Biochemist: The target is elongation factor 1-beta from a Thermoproteota archaeon.

Target sequence: MIGMARVLSLYRILVPPEVDLDAVKGAIPSALSEIGVQILEIEEAPLAFGVTAIRILLSAPEEEGVTDRIGEALSSIEGVSSVELERESRQG

Starting binder: SRYMEAHRQFYIAFRDARRGGLAENPEARRELVRRARRFVREGLPGDPEGDEILEQLRRIEEQADSLSPKEFEKQMRRAMQDLFKIVLRKLLQ

Modelled complex:
């Protein structure tokens, strides 16, 4: 089935101060490369205590477990201390 | 803060173990877990949420002989991320 419906997802990942933030940012596209996602936007901002939040807006095919696979992939990036799905909506 | 330092020490020990091949030796895995437990105990002494992390780590230590390196890494990463959530919540209140 060619996925005509997609899921728009906003993830927030947290990166603590001891971690190389540029390395984490550079790893996001490759961590998600095996999932049929489009990365629409990446935005970073300081959170607190030297922790940085990176918000990643994604479009992915609507498949069972796709948001769990994305979360696991992001969680597996070295230096990511937290992954949260902030928003999710259907596009179709 | 003592909370952030506990996570920092855990992260560095785990990162170094991953980069060194995540110790394919079960005894080295147990040593990593014992170090992680010490960091948690020192950073969150007498804290019930810290005690939950200590129990999680104790279960990982018991399974050191039977877990694959990949599954051991996954469970340690989860424990570290769970610790981070507790730490951040305590600091943000």
């Amino acid at each position: 089935m060619i996925g005509m419906a997609r899921v728009l997802s906003l993830y927030r990942i947290l990166v603590p101060p001891e971690v190389d933030l540029d390395a984490v940012k550079g790893a996001i596209p490759s961590a998600l490369s095996e999932i049929g996602v489009q990365i629409l936007e990446i935005e970073e901002a300081p959170l607190a205590f030297g922790v940085t939040a990176i918000r990643i807006l994604l479009s992915a095919p609507e498949e069972e477990g796709v948001t769990d696979r994305i979360g696991e992939a992001l969680s597996s990036i070295e230096g990511v201390s937290s992954v949260e799905l902030e928003r999710e909506s259907r596009q179709g | 803060s003592r909370y952030m330092e506990a996570h920092r020490q855990f992260y560095i020990a785990f990162r170094d173990a991953r980069r060194g091949g995540l110790a394919e030796n079960p005894e080295a895995r147990r040593e990593l877990v014992r170090r992680a437990r010490r960091f948690v105990r020192e950073g969150l002494p007498g804290d019930p949420e810290g005690d939950e992390i200590l129990e999680q780590l104790r279960r990982i230590e018991e399974q050191a002989d039977s877990l694959s390196p990949k599954e051991f890494e996954k469970q340690m990463r989860r424990a570290m991320q769970d610790l981070f959530k507790i730490v951040l919540r305590k600091l943000l209140q």

The structures and binding outcomes we discuss are all computed predictions, not laboratory measurements.

Is Q81A in the binder an improvement over the starting design?

Structural biologist: No, it's predicted to be a large step backward. Q81, on helix 4, hydrogen-bonds to the backbone of the target's S75 and V80 and to the S75 side chain, and rests against target S81. An alanine side chain can form none of those bonds, which may be why no reliable binding pose emerges.

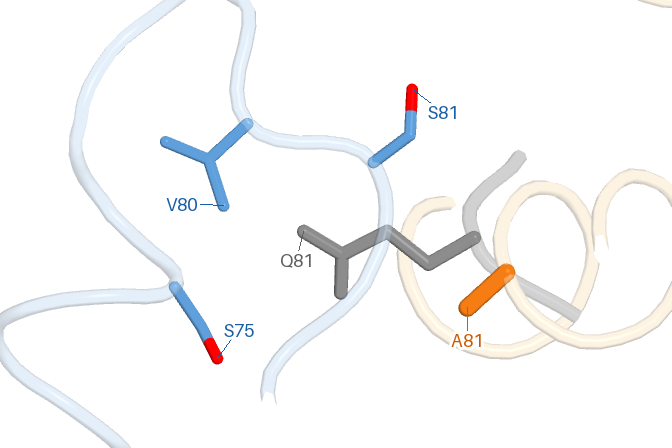
Q81A with target S75, V80 and S81, showing the old side chain in gray, the new one in orange and target residues in blue. Only one of the repeated predictions is pictured each time, with dashes for its possible hydrogen bonds; the description keeps to bonds found in a majority of the models.

Biochemist: Would M4I be expected to raise or lower binding?

Structural biologist: Lower it sharply, most likely. M4, on the binder's helix 1, lies against the target's P17, and with isoleucine the binder's placement becomes uncertain. Both residues are hydrophobic, but isoleucine branches next to the backbone and may not fit where flexible methionine does.

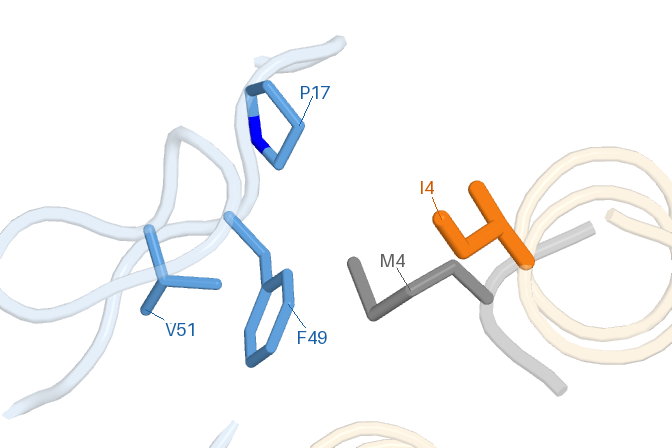
M4I with target P17, F49 and V51.

Biochemist: Would L91F make a stronger or a weaker candidate?

Structural biologist: Much weaker, by the prediction. L91, near the end of helix 4, sits against the target's F49. Pairing aromatic rings can be favorable, but this design has no dependable pose. Perhaps the larger, rigid ring doesn't fit.

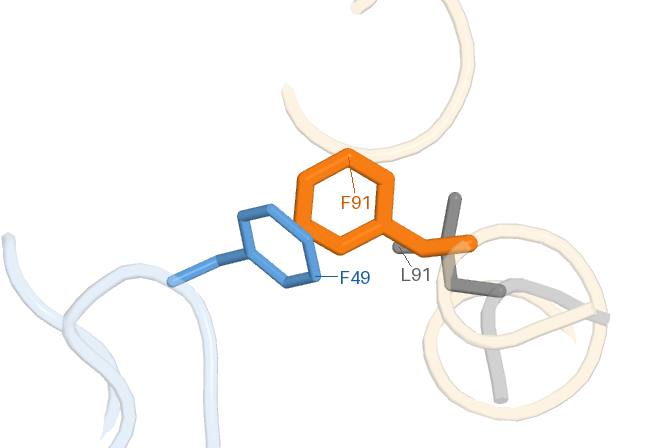
L91F with target F49.

Biochemist: Should we consider M4L a downgrade?

Structural biologist: Yes, a predicted downgrade, though milder than M4I. Leucine gives up the contact with the target's P17 and only grazes its F49. Neither branched residue replaces methionine, which suggests that reach and shape matter here as well as hydrophobicity.

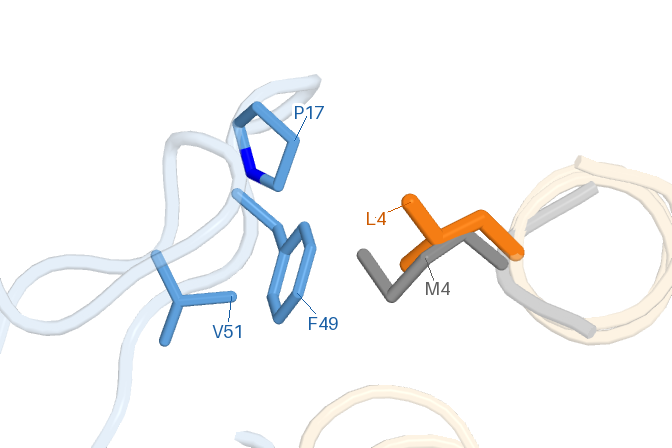
M4L with target P17, F49 and V51.

Biochemist: Does R77T improve on the starting design?

Structural biologist: No, it's modelled as a major setback. R77, on helix 4, forms a salt bridge with the target's E72, and both touches and hydrogen-bonds to its S76. Threonine is uncharged and probably too short to cover that patch. The design yields no trustworthy complex.

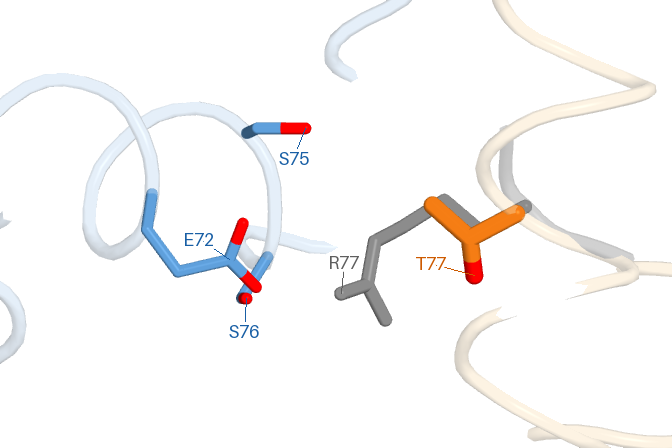
R77T laid onto the earlier design's pose, with target E72, S75 and S76.

Biochemist: Would you expect I12L to raise or lower binding?

Structural biologist: Raise it, according to the prediction. Neither residue at this helix 1 position keeps a steady contact with the target, so the contacts don't explain the gain. Leucine generally suits a helix better than isoleucine and might stabilize the binder. This design becomes the current lead, and further swaps build on it.

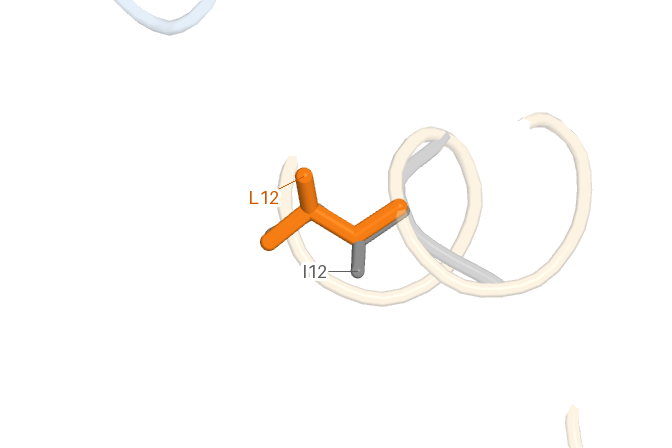
I12L, with no target residue close enough to be drawn.

Biochemist: Is Q81K a stronger or a weaker candidate than that lead?

Structural biologist: Far weaker, as computed, with no convincing pose. Glutamine's amide can both donate and accept hydrogen bonds, which suits the target's backbone at S75 and V80. Lysine only donates, and brings a charge. Taken with the alanine result, that suggests the amide itself matters.

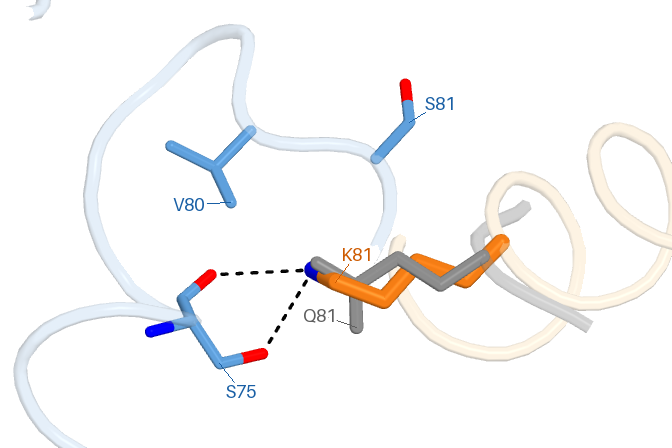
Q81K with target S75, V80 and S81.

Biochemist: Should M80R count as a downgrade from the current lead?

Structural biologist: No, it's a predicted upgrade. M80, on helix 4, has no lasting contact with the target, whereas arginine hydrogen-bonds to the target's V80 backbone and to its S81. A long side chain with a polar tip seems to bring this position into the interface. The current lead now carries I12L/M80R.

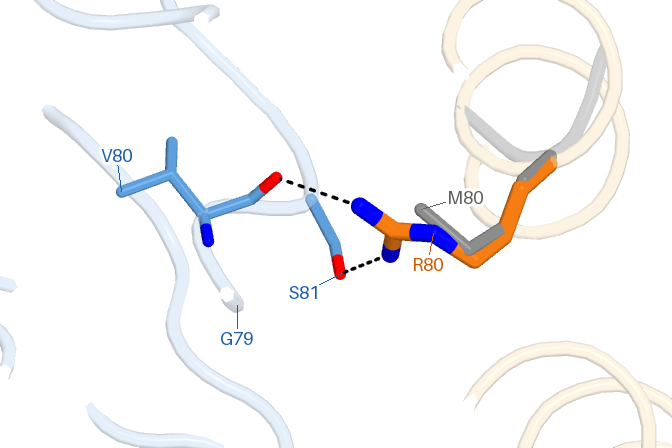
M80R with target G79, V80 and S81.

Biochemist: Is E73L an improvement over that?

Structural biologist: Yes, a predicted improvement. Position 73, on helix 4, doesn't steadily touch the target before or after. Elsewhere, the binder's R18 loses its packing against target E78, and its Q81 loses the hydrogen bond to the side chain of target S75, so the contacts offer no explanation. Removing a negative charge might help near an acidic surface, but that is conjecture. The current lead becomes I12L/E73L/M80R.

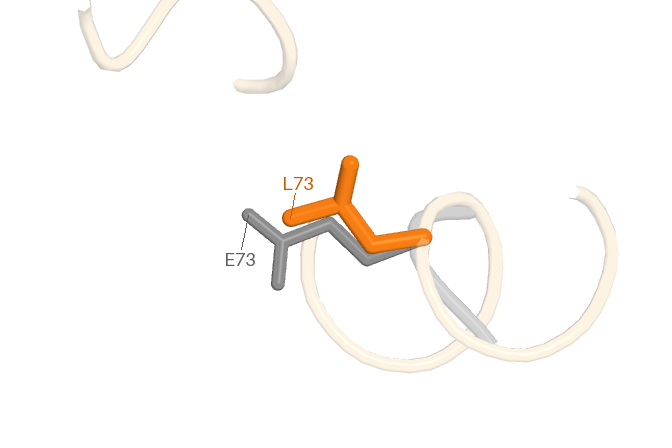
E73L, with no target residue near enough to be shown.

Biochemist: Relative to this lead, would R80D raise or lower binding?

Structural biologist: It's expected to lower it a great deal. In the current lead, R80 hydrogen-bonds to the target's S81, which aspartate scarcely reaches. The binder's H7 also loses its hydrogen bonds to target E18 and S81, and its R18 loses a salt bridge to target E78, although its Q81 regains the bond to target S75. A short, negative side chain probably suits this acidic face poorly and may shift the whole binder.

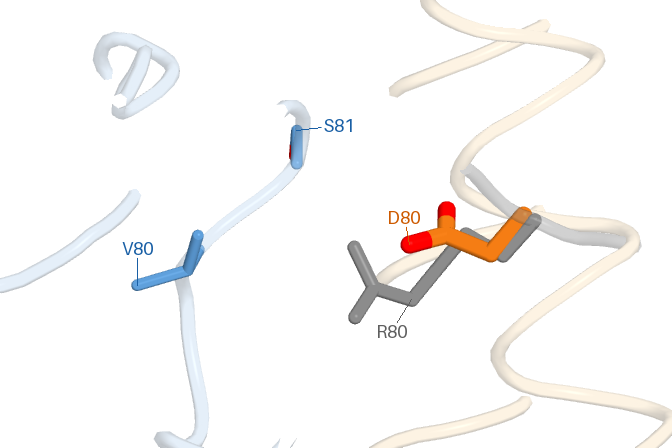
R80D with target V80 and S81.

Biochemist: Would H7R be a stronger or a weaker candidate?

Structural biologist: Much weaker, the modelling suggests. H7, on helix 1, nestles against the target's P16 and hydrogen-bonds to its E18 and S81. Arginine trades all that for a salt bridge to E18. Binder residues M4, R18 and R80 also lose their respective links to target P17, E78 and S81. The compact histidine ring apparently provides a fit that a complementary charge can't replace.

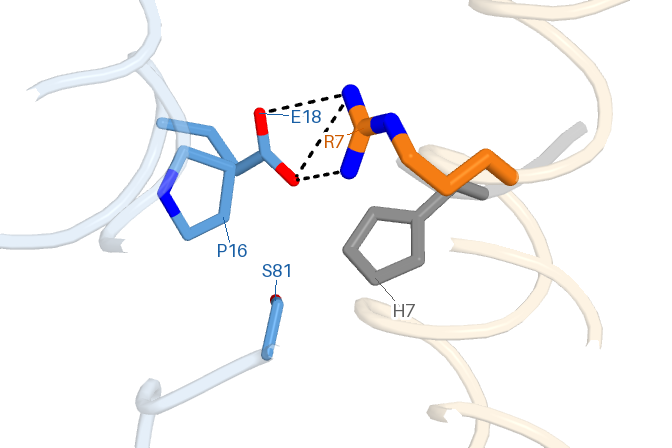
H7R with target P16, E18 and S81.

Biochemist: I'd like to know whether R8Q is a downgrade.

Structural biologist: Yes, it's computed to be one. R8, on helix 1, leans on the target's E18, and glutamine does too, while the binder's R77 gains a hydrogen bond to the backbone of target S75. Since the packing survives, the cost may come from losing a positive charge near E18, even without a defined salt bridge.

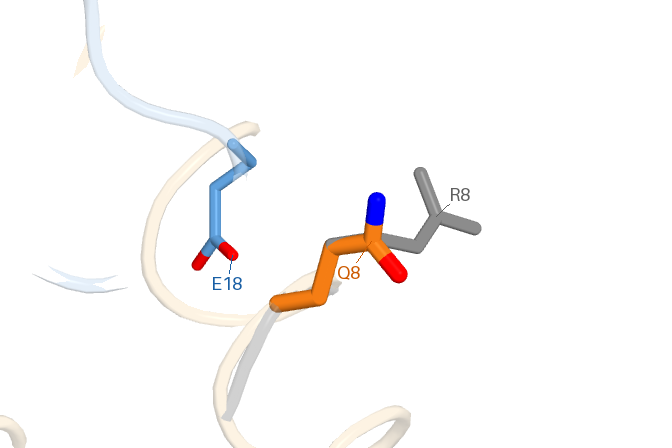
R8Q with target E18.

Biochemist: Does F84N improve on the current lead?

Structural biologist: No, it's a big step backward in the predictions. F84, on helix 4, settles against the target's L14, V51, S81 and S82. Asparagine is smaller and polar, so it presumably can't cover the hydrophobic part of that patch, and the binder has no well-defined place on the target.

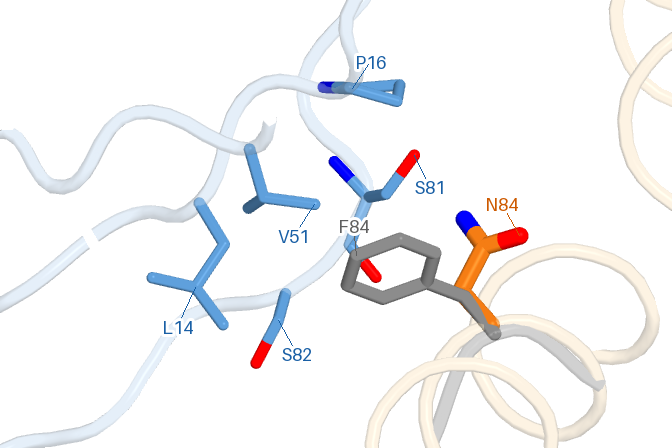
F84N laid onto the earlier design's pose, with target L14, P16, V51, S81 and S82.

Biochemist: Which way would R8A be expected to move binding?

Structural biologist: Down, most likely. Alanine still touches the target's E18, and the binder's R77 again picks up a hydrogen bond to the backbone of target S75. Two quite different neutral residues both fall short at position 8, which supports the idea that arginine's charge helps.

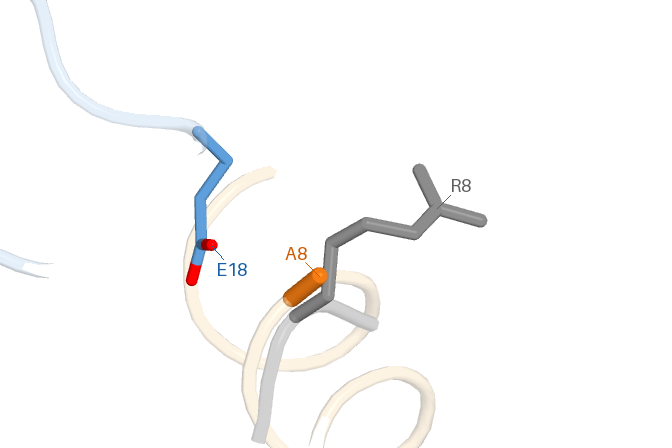
R8A with target E18.

Biochemist: Would F84M give a stronger or a weaker candidate?

Structural biologist: A far weaker one is predicted, with no reliable bound arrangement. Methionine keeps the hydrophobic character, but lacks the broad, rigid face that phenylalanine presents to the target's L14 and V51. Being nonpolar doesn't seem to be enough here.

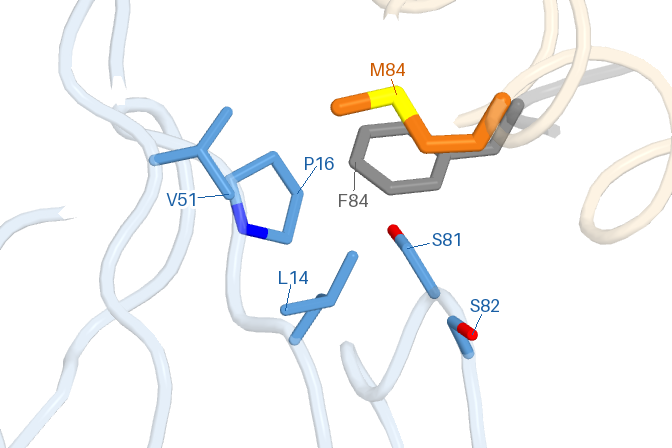
F84M with target L14, P16, V51, S81 and S82.

Biochemist: Should L91M be considered a downgrade?

Structural biologist: No, it's modelled as essentially a lateral move. Methionine lies against the target's F49 just as leucine does. Given the phenylalanine result, this position seems to accept a medium-sized hydrophobic chain more readily than a ring. The current lead keeps L91.

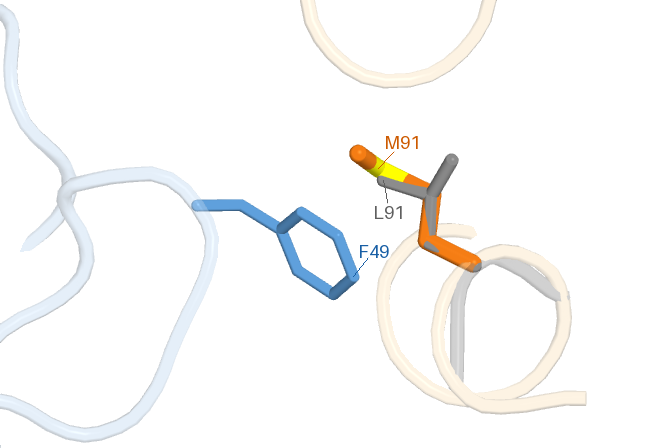
L91M with target F49.

Biochemist: Is R18N an improvement over the current lead?

Structural biologist: No, it's predicted to be on par. The binder's R18, on helix 1, forms a salt bridge with the target's E78, and asparagine offers a hydrogen bond instead. The binder's R77 also gains hydrogen bonds to target S75, including its backbone, and S76. These may offset the lost charge pair. The swap isn't carried forward.

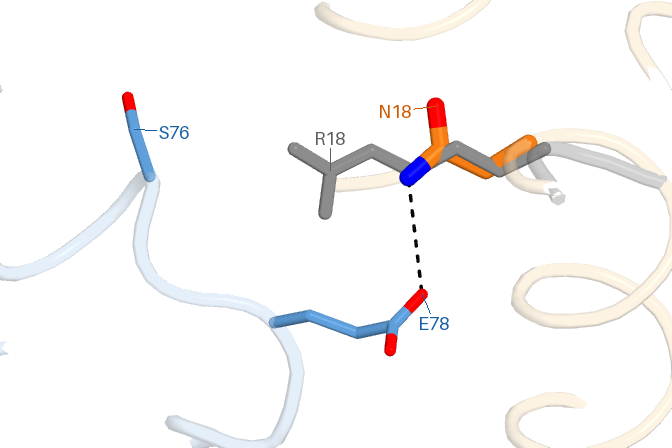
R18N with target S76 and E78.

Biochemist: Would F84S be expected to raise or lower binding?

Structural biologist: Lower it greatly, most likely. Small, polar serine can hardly replace the ring's contacts with the target's L14, V51, S81 and S82, and the pose is again uncertain. As with asparagine and methionine, the likely problem is losing phenylalanine's size and shape.

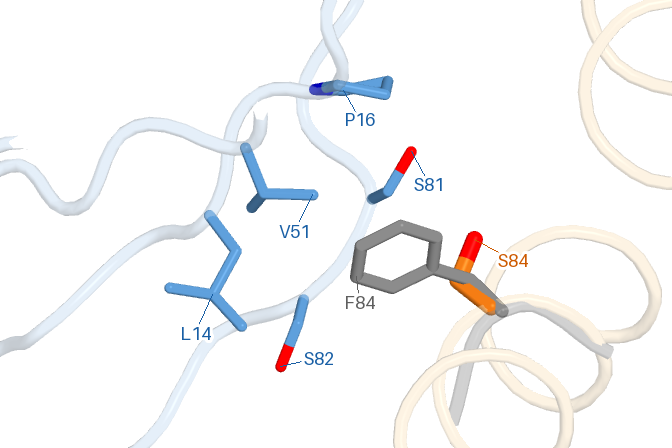
F84S laid onto the earlier design's pose, with target L14, P16, V51, S81 and S82.

Biochemist: Which design is best overall?

Structural biologist: The one carrying I12L/E73L/M80R. It is predicted to bind far better than the starting design, and its interface is modelled with confidence.

Its sequence is: SRYMEAHRQFYLAFRDARRGGLAENPEARRELVRRARRFVREGLPGDPEGDEILEQLRRIEEQADSLSPKEFLKQMRRARQDLFKIVLRKLLQ

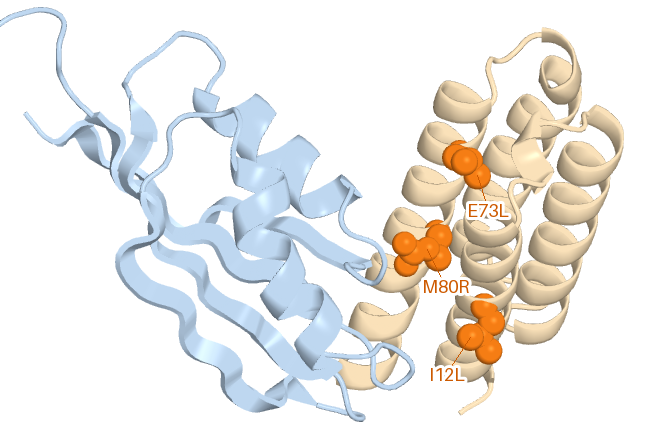
The whole final complex, with the target in pale blue, the binder in pale orange and the I12L/E73L/M80R side chains as orange spheres.

Biochemist: So what does this target want from a binder?

Structural biologist: The predictions favor closely fitting side chains on helices 1 and 4, surrounded by positive charge. On the binder's helix 4, that means phenylalanine at 84 against the target's L14 and V51, and glutamine at 81 for the backbone of its S75 and V80. Arginine at 77 pairs with target E72, as the binder's R78 also does, and arginine at 80 reaches target S81. Leucine or methionine at 91 joins the binder's L92 against target F49.

On helix 1, they favor methionine at 4 against target P17, histidine at 7 for target P16, E18 and S81, and arginine at 8 beside target E18. The binder's Y11 lies over target E18, V19 and G79, while its R15, R18 and R19 gather around target E78. Of those four binder positions only 18 is varied, and asparagine serves about as well there. Away from the direct contacts, leucine is favored at binder positions 12 and 73, for uncertain reasons.

The predictions argue against removing the binder's positive charge at 8 or 77, or putting aspartate at 80. They also warn against assuming that broadly similar chemistry will do: isoleucine or leucine at 4, arginine at 7, lysine at 81, methionine at 84 and phenylalanine at 91 are all expected to weaken binding, as is shrinking the side chain at 81 or 84.